# Side-chain choices in a minibinder against a Streptomyces winged helix regulator

The site on this winged helix-turn-helix transcriptional regulator from Streptomyces posed a problem of mixed chemistry. Its helices presented leucine, valine and tryptophan close to acidic and basic side chains, so a binder had to cover nonpolar surface while accommodating charge.

Target sequence: MPAAFLATGHLSAVWTLLILHDAFDGCTRFEQFQESLGTSSSMLTTRLKSLVADGLLELRPYQTRPVRHEYVLTELGRSLRAVIVTLAAWGNSRLTPTERSMILVDAHSGEEVEPVVDAKTSRRLDDSATYVFTAGPAASVAMRVRYATRPAIPADEA

Starting binder, 92 residues: MSSFFSSKFSDKEYKVRLKIIAQVIYALEDEAEDDNDEQARKLAAALSEALKELAAGLPDKEEARKVFDAAYEAAKNDDDDFFPLFFALARR

Folding the sequences together gives this model.
Amino acid sequence: MPAAFLATGHLSAVWTLLILHDAFDGCTRFEQFQESLGTSSSMLTTRLKSLVADGLLELRPYQTRPVRHEYVLTELGRSLRAVIVTLAAWGNSRLTPTERSMILVDAHSGEEVEPVVDAKTSRRLDDSATYVFTAGPAASVAMRVRYATRPAIPADEA
Amino acid sequence: MSSFFSSKFSDKEYKVRLKIIAQVIYALEDEAEDDNDEQARKLAAALSEALKELAAGLPDKEEARKVFDAAYEAAKNDDDDFFPLFFALARR
């Protein structure tokens, strides 16, 4: 049985969550995902097609000459934000603060937040206007550029 | 939209979401048990409660439970390298 088929099964949570995280950070174009994930063009094409077929992303034209498309989060895709926040909190809890490449902050204060998750809090965690990811101390140059150019919270606007 | 459990999602779309949530819950519960990780335990419990609210809004709760249980069992039988620190490390 081909390893690539097993790794990309009907729903590989790892690839789904990695791509969706990039989409929540504002990635929409193929080359943005490819640079972030470091995977081959054929592999990324397959995974993005699967996410579109599953209804997590949709293709939208943003230019007509030549026609160019973006992969845009659907409402279903957006509904998974709380899952991504939960996994990031778990991953970060296993790291010292200086090892964290990505941190969740309150959009208004810029202070790092530790999500306290319950059923009501889980719904609030998909509030991307209040709780946003930003570069942590261990962020790569690419991630620092990504968060510096996003219309998100200024990290030091206190 | 105030409720992302609304009936405007197709059955396939709800199943995709349930499968992902089930895999995440398993990974957190497995880590909570293996390492006595209280943070993982709390997060798994919170996702489980959110999932109960998701299931309550679905027209076919029995099918939703079958999809969840199948995805949870599949995660048990998969390589459980899924979610250790790799998710955070992949961003380095």
């Amino acid at each position: 049985m081909p390893a690539a088929f097993l790794a990309t099964g009907h729903l590989s949570a790892v690839w789904t969550l990695l791509i969706l995280h990039d989409a929540f950070d504002g990635c929409t174009r193929f080359e943005q995902f490819q640079e972030s994930l470091g995977t081959s063009s054929s592999m990324l094409t397959t995974r993005l097609k699967s996410l579109v077929a599953d209804g997590l992303l949709e293709l939208r034209p943003y230019q007509t000459r030549p026609v160019r498309h973006e992969y845009v989060l659907t409402e279903l895709g957006r509904s998974l934000r709380a899952v991504i926040v939960t996994l990031a909190a778990w991953g970060n809890s296993r790291l010292t603060p200086t090892e964290r490449s990505m941190i969740l902050v309150d959009a208004h204060s810029g202070e790092e937040v530790e999500p306290v998750v319950d059923a009501k809090t889980s719904r609030r965690l998909d509030d991307s206007a209040t709780y946003v990811f930003t570069a942590g101390p261990a962020a790569s140059v690419a991630m620092r550029v990504r968060y510096a150019t996003r219309p998100a919270i200024p990290a030091d606007e206190a | 939209m105030s409720s992302f459990f609304s009936s405007k999602f197709s059955d396939k779309e709800y199943k995709v979401r349930l499968k992902i949530i089930a895999q995440v819950i398993y990974a957190l519960e497995d880590e909570a048990e293996d390492d006595n990780d209280e943070q993982a335990r709390k997060l798994a419990a919170a996702l489980s409660e959110a999932l109960k609210e998701l299931a309550a809004g679905l027209p076919d709760k029995e099918e939703a439970r079958k999809v969840f249980d199948a995805a949870y069992e599949a995660a048990k039988n998969d390589d459980d390298d899924f979610f250790p620190l790799f998710f955070a490390l992949a961003r380095r």

All structures and binding outcomes here came from computation, and none from experiment.

In the starting model, binder helix 1 ran past target Leu11, Leu76, Leu80 and Val83, helix 2 met Thr86 and Trp90, and helix 4 touched Ala13 and Trp90. Binder Glu31, Asp35 and Asp37 formed salt bridges with target Arg94. Each mutant was made from, and compared with, the best design up to that point, called the incumbent.

## 1. Arg91His

Arg91His, in binder helix 4, left predicted affinity about the same. The arginine had only grazed target Ser101. In a shifted pose, the histidine rested against target Leu95 and its backbone hydrogen-bonded to Ser101, but binder Ile20 lost target Leu11. The new contacts brought no net benefit, and arginine stayed.

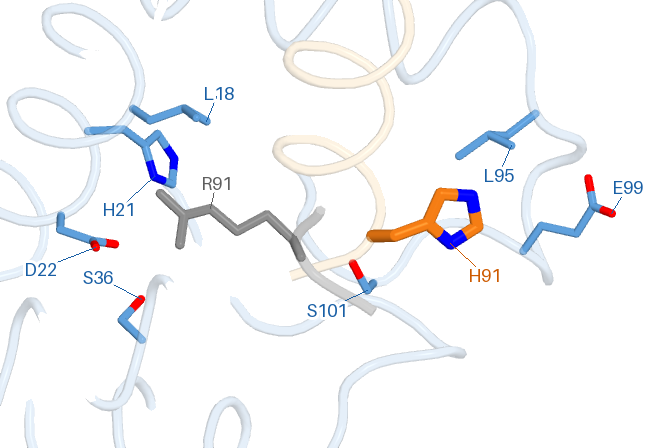
Arg91His, with the old side chain in gray, the new one in orange, and target residues including Leu95 and Ser101 in blue. Each close-up shows one of several predicted models, with close polar atoms joined by dashes; the text counts only contacts that most of the models share.

## 2. Leu85Met

The helix 4 mutant Leu85Met scored level with the incumbent. Leucine had no consistent partner, whereas the longer, more flexible methionine reached target Val14. The pose moved and binder Ile20 again parted from target Leu11, possibly offsetting the gain. The substitution was dropped.

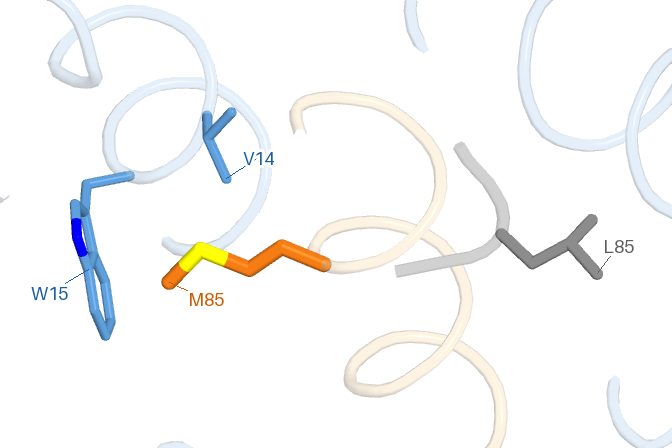
Leu85Met near target Val14 and Trp15, with the old binder laid onto the new pose.

## 3. Phe4Tyr

Phe4Tyr, in the binder's N-terminal loop, made no appreciable difference to the ranking. Phenylalanine had brushed target Ser79 and Asp126, and tyrosine found no lasting contact despite its added hydroxyl. Elsewhere, binder Gln39 gained a hydrogen bond to target Glu114 while Ile20 lost target Leu11. The incumbent stood.

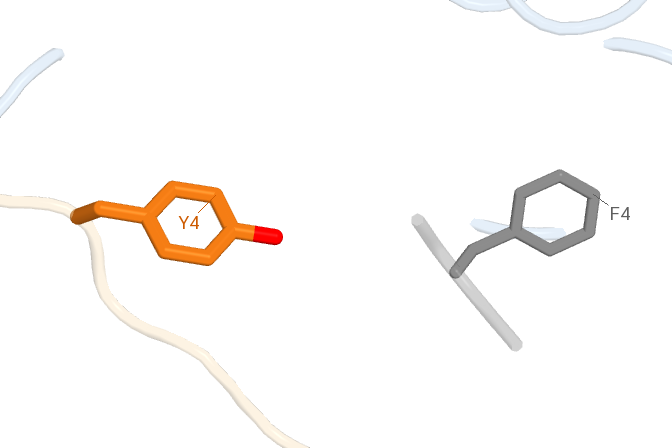
Phe4Tyr, with the old binder laid onto the new pose and no target residue close enough to draw.

## 4. Phe4Gln

With Phe4Gln, predicted affinity was essentially unchanged. The polar amide gave up the ring's faint contacts and made no stable ones of its own, while binder Arg92 picked up target Met143. Position 4 apparently contributed little in this pose, and phenylalanine was retained.

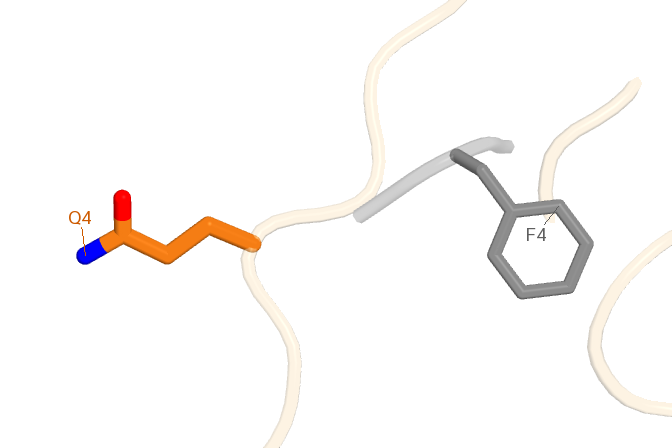
Phe4Gln, with the old binder laid onto the new pose and no target residue within drawing range.

## 5. Phe9Leu/Arg17Phe

Phe9Leu/Arg17Phe ranked lower than the incumbent. Binder Phe9, in the N-terminal loop, had covered target Glu75 and Leu76. Arg17, in helix 1, had lain along target Leu76, Ser79 and Leu80 and hydrogen-bonded to Ser79. The mutant could not be placed reliably, so its contacts were unknown. Either substitution might have disturbed the patch around Leu76, and neither was kept.

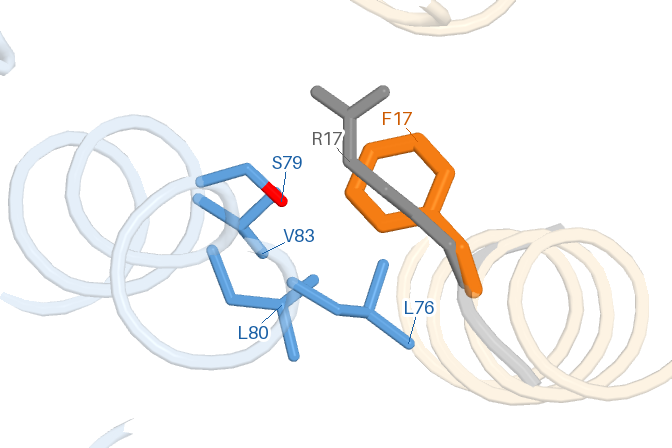
Arg17Phe beside target Leu76, Ser79, Leu80 and Val83.

## 6. Leu47Met/Leu89Met

Leu47Met/Leu89Met scored above the incumbent and replaced it. In helix 2, Met47 touched target Thr86 more lightly than leucine had. In helix 4, Met89 reached target Trp15, Leu18 and Leu37, where leucine had held no regular contact. Binder Gln23 also gained a hydrogen bond to the backbone of target Ala13, although Lys8 lost its salt bridge to target Glu75. A flexible thioether settling among nonpolar side chains offered a plausible explanation, but the two substitutions were not separated.

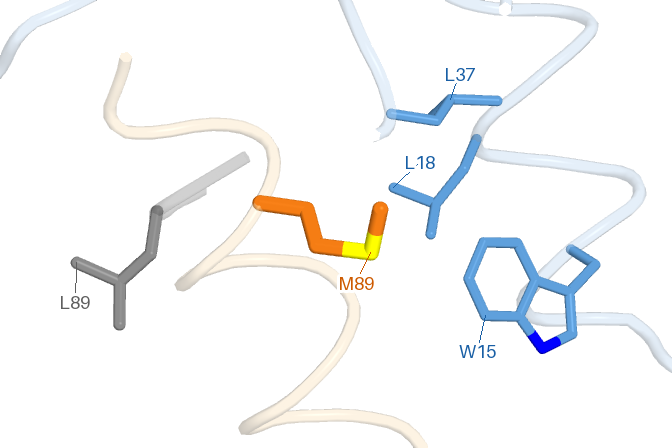
Leu89Met with target Trp15, Leu18 and Leu37, the old binder laid onto the new pose.

## 7. Leu85Pro

Predicted affinity decreased with Leu85Pro. By this stage binder Leu85 lay against target Val14 and Trp15, and the proline mutant gave no dependable model of the complex. Proline lacks a backbone amide hydrogen and probably distorted helix 4, which would explain why methionine had been tolerated here and proline was not. Leucine remained.

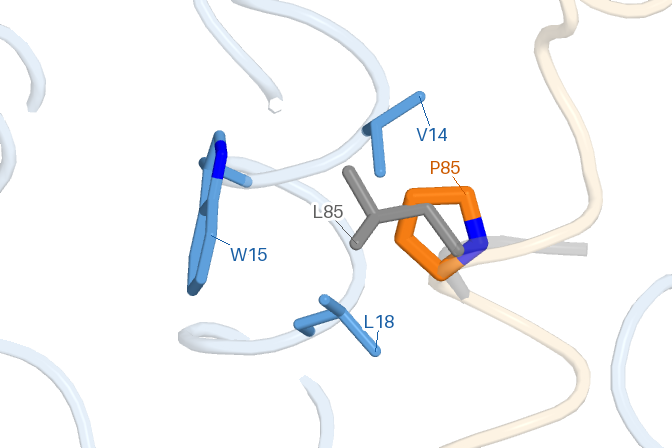
Leu85Pro next to target Val14, Trp15 and Leu18.

## 8. Arg17Leu

Arg17Leu outperformed the incumbent in silico by a wide margin and was carried forward. In the incumbent, this helix 1 arginine contacted only target Leu76, while leucine engaged both Leu76 and Leu80. The binder's N-terminal loop also gained contacts, with Phe5 meeting target Ser79 and Ser7 hydrogen-bonding to target Glu75. A compact hydrocarbon likely suited the two target leucines better than a charged group, which is costly to strip of water.

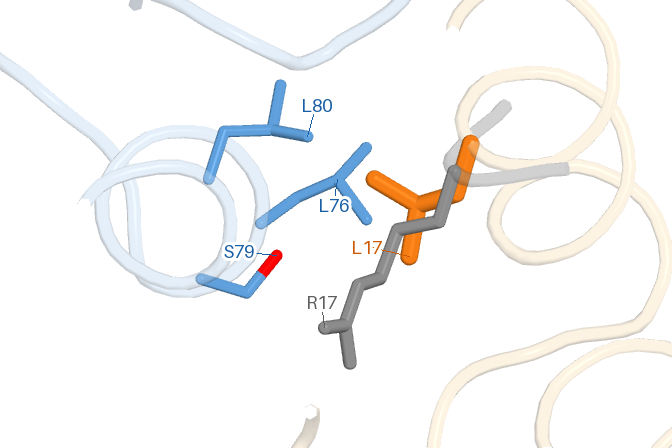
Arg17Leu with target Leu76, Ser79 and Leu80.

## 9. Met47Trp

Met47Trp ranked far lower. Binder Met47 had by now settled against target Val83 and Thr86, but tryptophan contacted target Phe5 and Leu87 instead. The pose shifted, and the binder's N-terminal loop lost its new contacts with target Glu75 and Ser79. The rigid indole seemed too bulky for a space that had accepted leucine and methionine, so Met47 was kept.

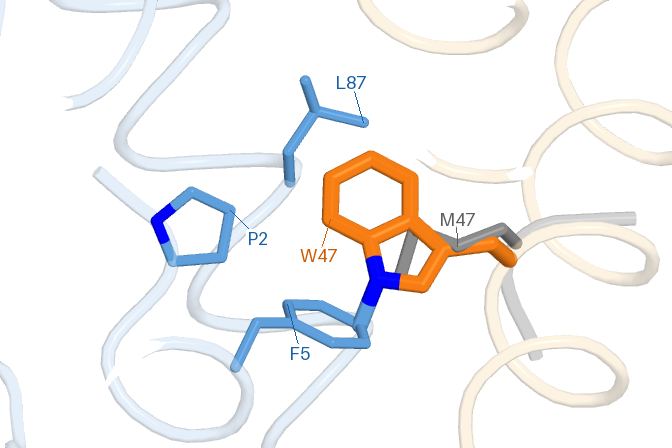
Met47Trp with target Pro2, Phe5 and Leu87, the old binder laid onto the new pose.

## 10. Ala46Ile

Ala46Ile increased predicted affinity and became the incumbent. The alanine methyl in helix 2 had scarcely reached target Val117, whereas isoleucine spanned Val117, Asp118 and Ala119. The branched side chain presumably filled spare room along this stretch. Farther away, binder Gln23 and Arg92 gained hydrogen bonds to the target backbone at Leu11 and Ser36, respectively.

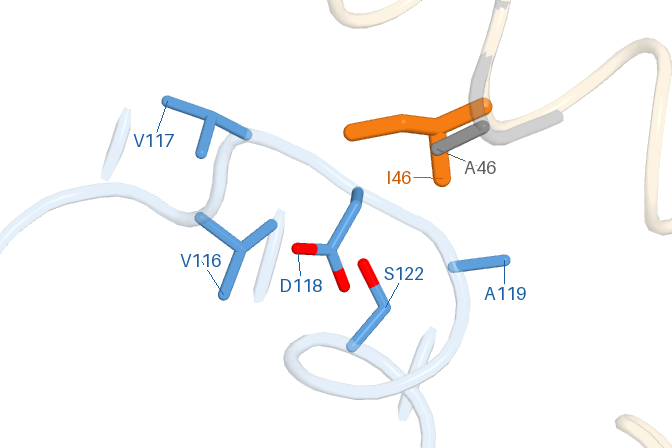
Ala46Ile alongside target Val116, Val117, Asp118, Ala119 and Ser122.

## 11. Leu17Phe

Leu17Phe scored far below the incumbent and was discarded. Leucine had bridged target Leu76 and Leu80, and with phenylalanine the binder's placement became uncertain, as in the earlier double mutant containing Phe17. Hydrophobicity alone was evidently insufficient: the broad, flat ring may not have fitted where an aliphatic chain did.

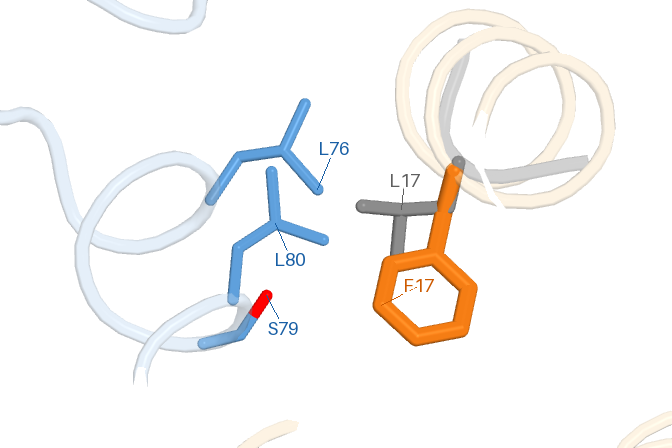
Leu17Phe beside target Leu76, Ser79 and Leu80.

## 12. Ala90Phe

Ala90Phe, in helix 4, ranked higher and was adopted. Alanine had offered only a backbone hydrogen bond to target Ser101. Phenylalanine lodged among target Leu18, His21, Ala88, Met102 and Phe133, suggesting a largely nonpolar pocket that the methyl group had left empty. Binder Ile20 added contacts with target Ala13 and Thr16, and the improvement came despite the loss of the salt bridge between binder Glu31 and target Arg94.

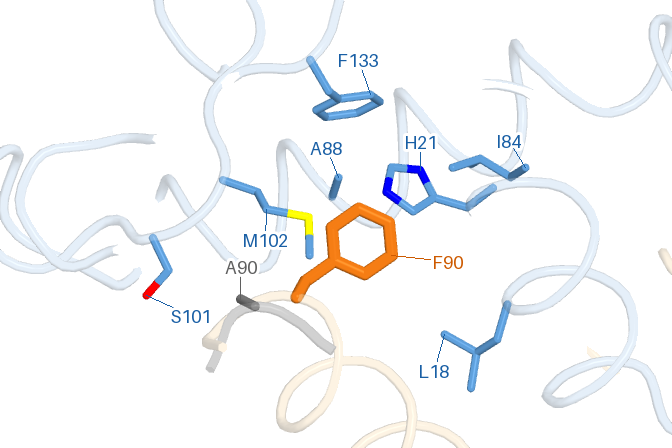
Ala90Phe among target Leu18, His21, Ala88, Met102 and Phe133.

## 13. Phe4Trp/Asp78Phe

The two loop substitutions Phe4Trp/Asp78Phe performed on a par with the incumbent in silico. Trp4 kept the contacts that Phe4 now made with target Ala82 and Val83, and added Arg123. Phe78 met target Phe5, His10 and Ser12, where aspartate had lacked a steady partner, while binder Ile20 lost target Ala13. The contacts did not explain why the extra coverage yielded nothing, and neither substitution was retained.

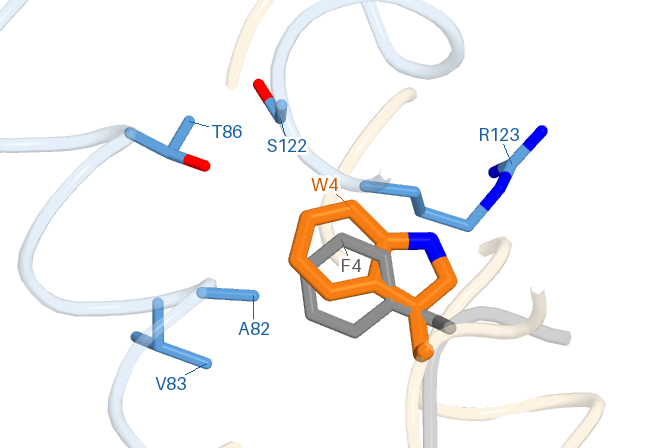
Phe4Trp near target Ala82, Val83 and Arg123.

## 14. Leu17Met/Phe82Gln

Predicted affinity decreased sharply for Leu17Met/Phe82Gln, which was set aside. Met17 preserved leucine's contacts with target Leu76 and Leu80. In helix 4, Phe82 had covered target Ala13, Val14 and Leu87, but glutamine only skimmed Val14. Binder Phe4 and Ile20 lost contacts too, while Glu31 and Asp35 regained salt bridges to target Arg94. Removing the ring from a nonpolar patch looked the likelier cause, though neither substitution was tested alone.

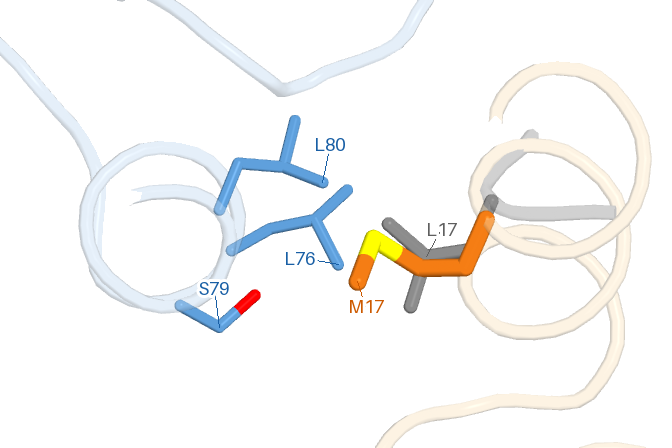
Leu17Met with target Leu76, Ser79 and Leu80.

## 15. Ala40Gln

Ala40Gln, in helix 2, was expected neither to help nor to hurt. Both side chains leaned on target Trp90. Binder Ser3, Asp37 and Gln39 gained hydrogen bonds, while Val24, Leu28 and Leu43 each lost a nonpolar contact. These changes may have roughly cancelled, and alanine stayed.

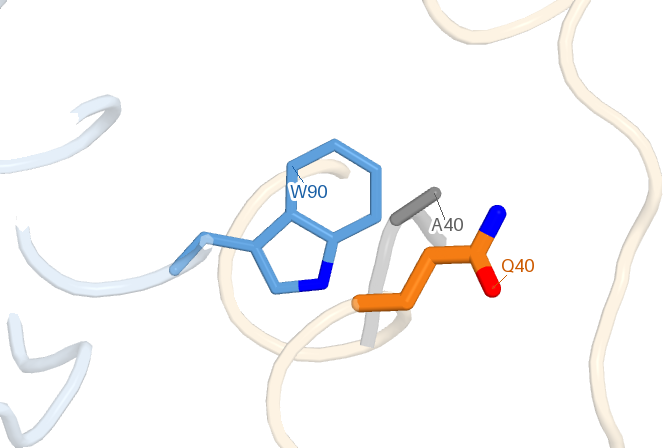
Ala40Gln against target Trp90.

## 16. Phe87Leu

Phe87Leu underperformed the incumbent in silico. The binder's helix 4 phenylalanine had lain across target Trp90 and Gly91, and leucine kept only Gly91. Binder Leu28 also lost Trp90, so weaker coverage of the indole was a likely cause. Salt bridges from binder Glu31 and Asp35 to target Arg94 reappeared without making up the difference, and Phe87 was kept.

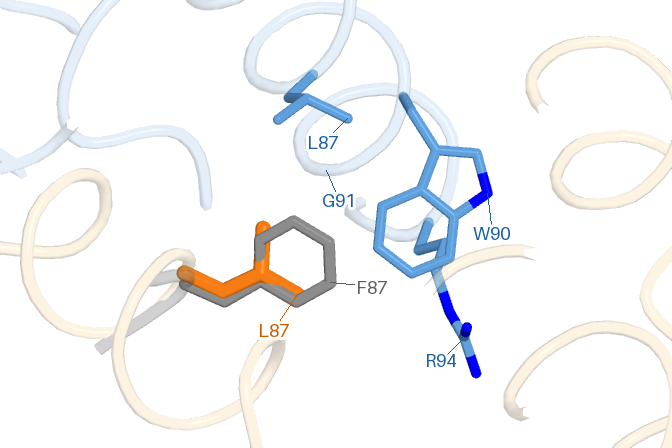
Phe87Leu near target Leu87, Trp90, Gly91 and Arg94.

## 17. Phe86Asp

Phe86Asp was expected to hurt binding and was not carried forward. The ring, also in helix 4, had contacted target Leu18 and Leu87. Aspartate touched only target Gly91 in a displaced pose, and binder Ile20 and Phe82 both lost target Ala13. A short carboxylate was probably a poor match for the leucine surface. Once more, renewed salt bridges to target Arg94 failed to compensate.

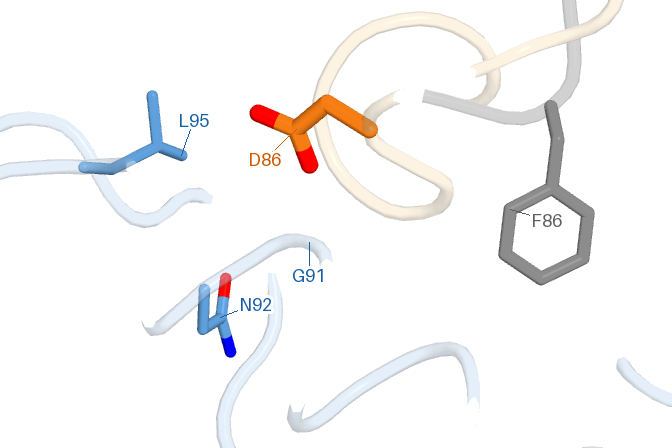
Phe86Asp with target Gly91, Asn92 and Leu95, the old binder laid onto the new pose.

## 18. Met89Phe

Met89Phe ranked about even with the incumbent. The ring kept methionine's contacts with target Leu18 and Leu37 and extended to His21, Asp22 and Met102. However, neighboring binder Phe90 lost Leu18, and Arg92 lost its salt bridge to target Asp22. The larger side chain may simply have taken over surface that its neighbors already used, and methionine remained.

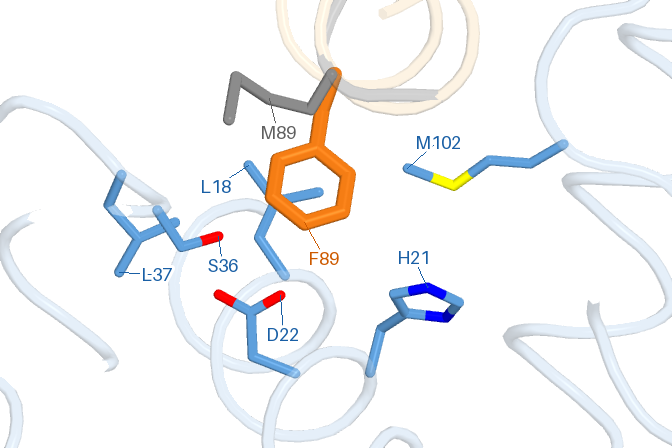
Met89Phe among target Leu18, His21, Asp22, Leu37 and Met102.

## The resulting design

The best design was Arg17Leu/Ala46Ile/Leu47Met/Leu89Met/Ala90Phe. It ranked far higher than the starting binder, and its interface was predicted with confidence.

Final sequence: MSSFFSSKFSDKEYKVLLKIIAQVIYALEDEAEDDNDEQARKLAAIMSEALKELAAGLPDKEEARKVFDAAYEAAKNDDDDFFPLFFAMFRR

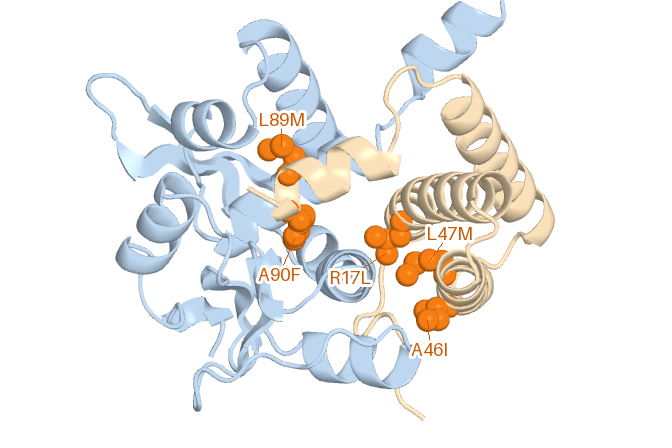
The whole final complex, with the target in pale blue, the binder in pale orange, and side chains that differ from the start as orange spheres.

## What the predictions favored

The predictions favored nonpolar side chains sized to each patch of the target. Binder helix 4 carried much of the interface, with Phe90 in the pocket around target Leu18, His21, Met102 and Phe133, Phe86 against target Leu18 and Leu87, and Phe87 over target Trp90. Phe82 also appeared worth keeping, although that evidence came from a double mutant. Methionine and phenylalanine served about equally at position 89.

On helices 1 and 2, the models preferred aliphatic or flexible side chains: leucine at 17 for target Leu76 and Leu80, isoleucine at 46 for target Val117 to Ala119, and a moderately sized residue such as methionine at 47 for target Val83 and Thr86. Binder Ser7, Gln23 and Arg92 supplied polar contacts in the final model, though none was varied. Positions 4, 40 and 91 tolerated the alternatives tried.

The predictions argued against large rings at 17 and 47, proline within helix 4, a carboxylate at 86, and shrinking Phe87 to leucine. They also gave no support for trading nonpolar packing for salt bridges to target Arg94, which returned in several lower-ranked mutants and were absent from the best design.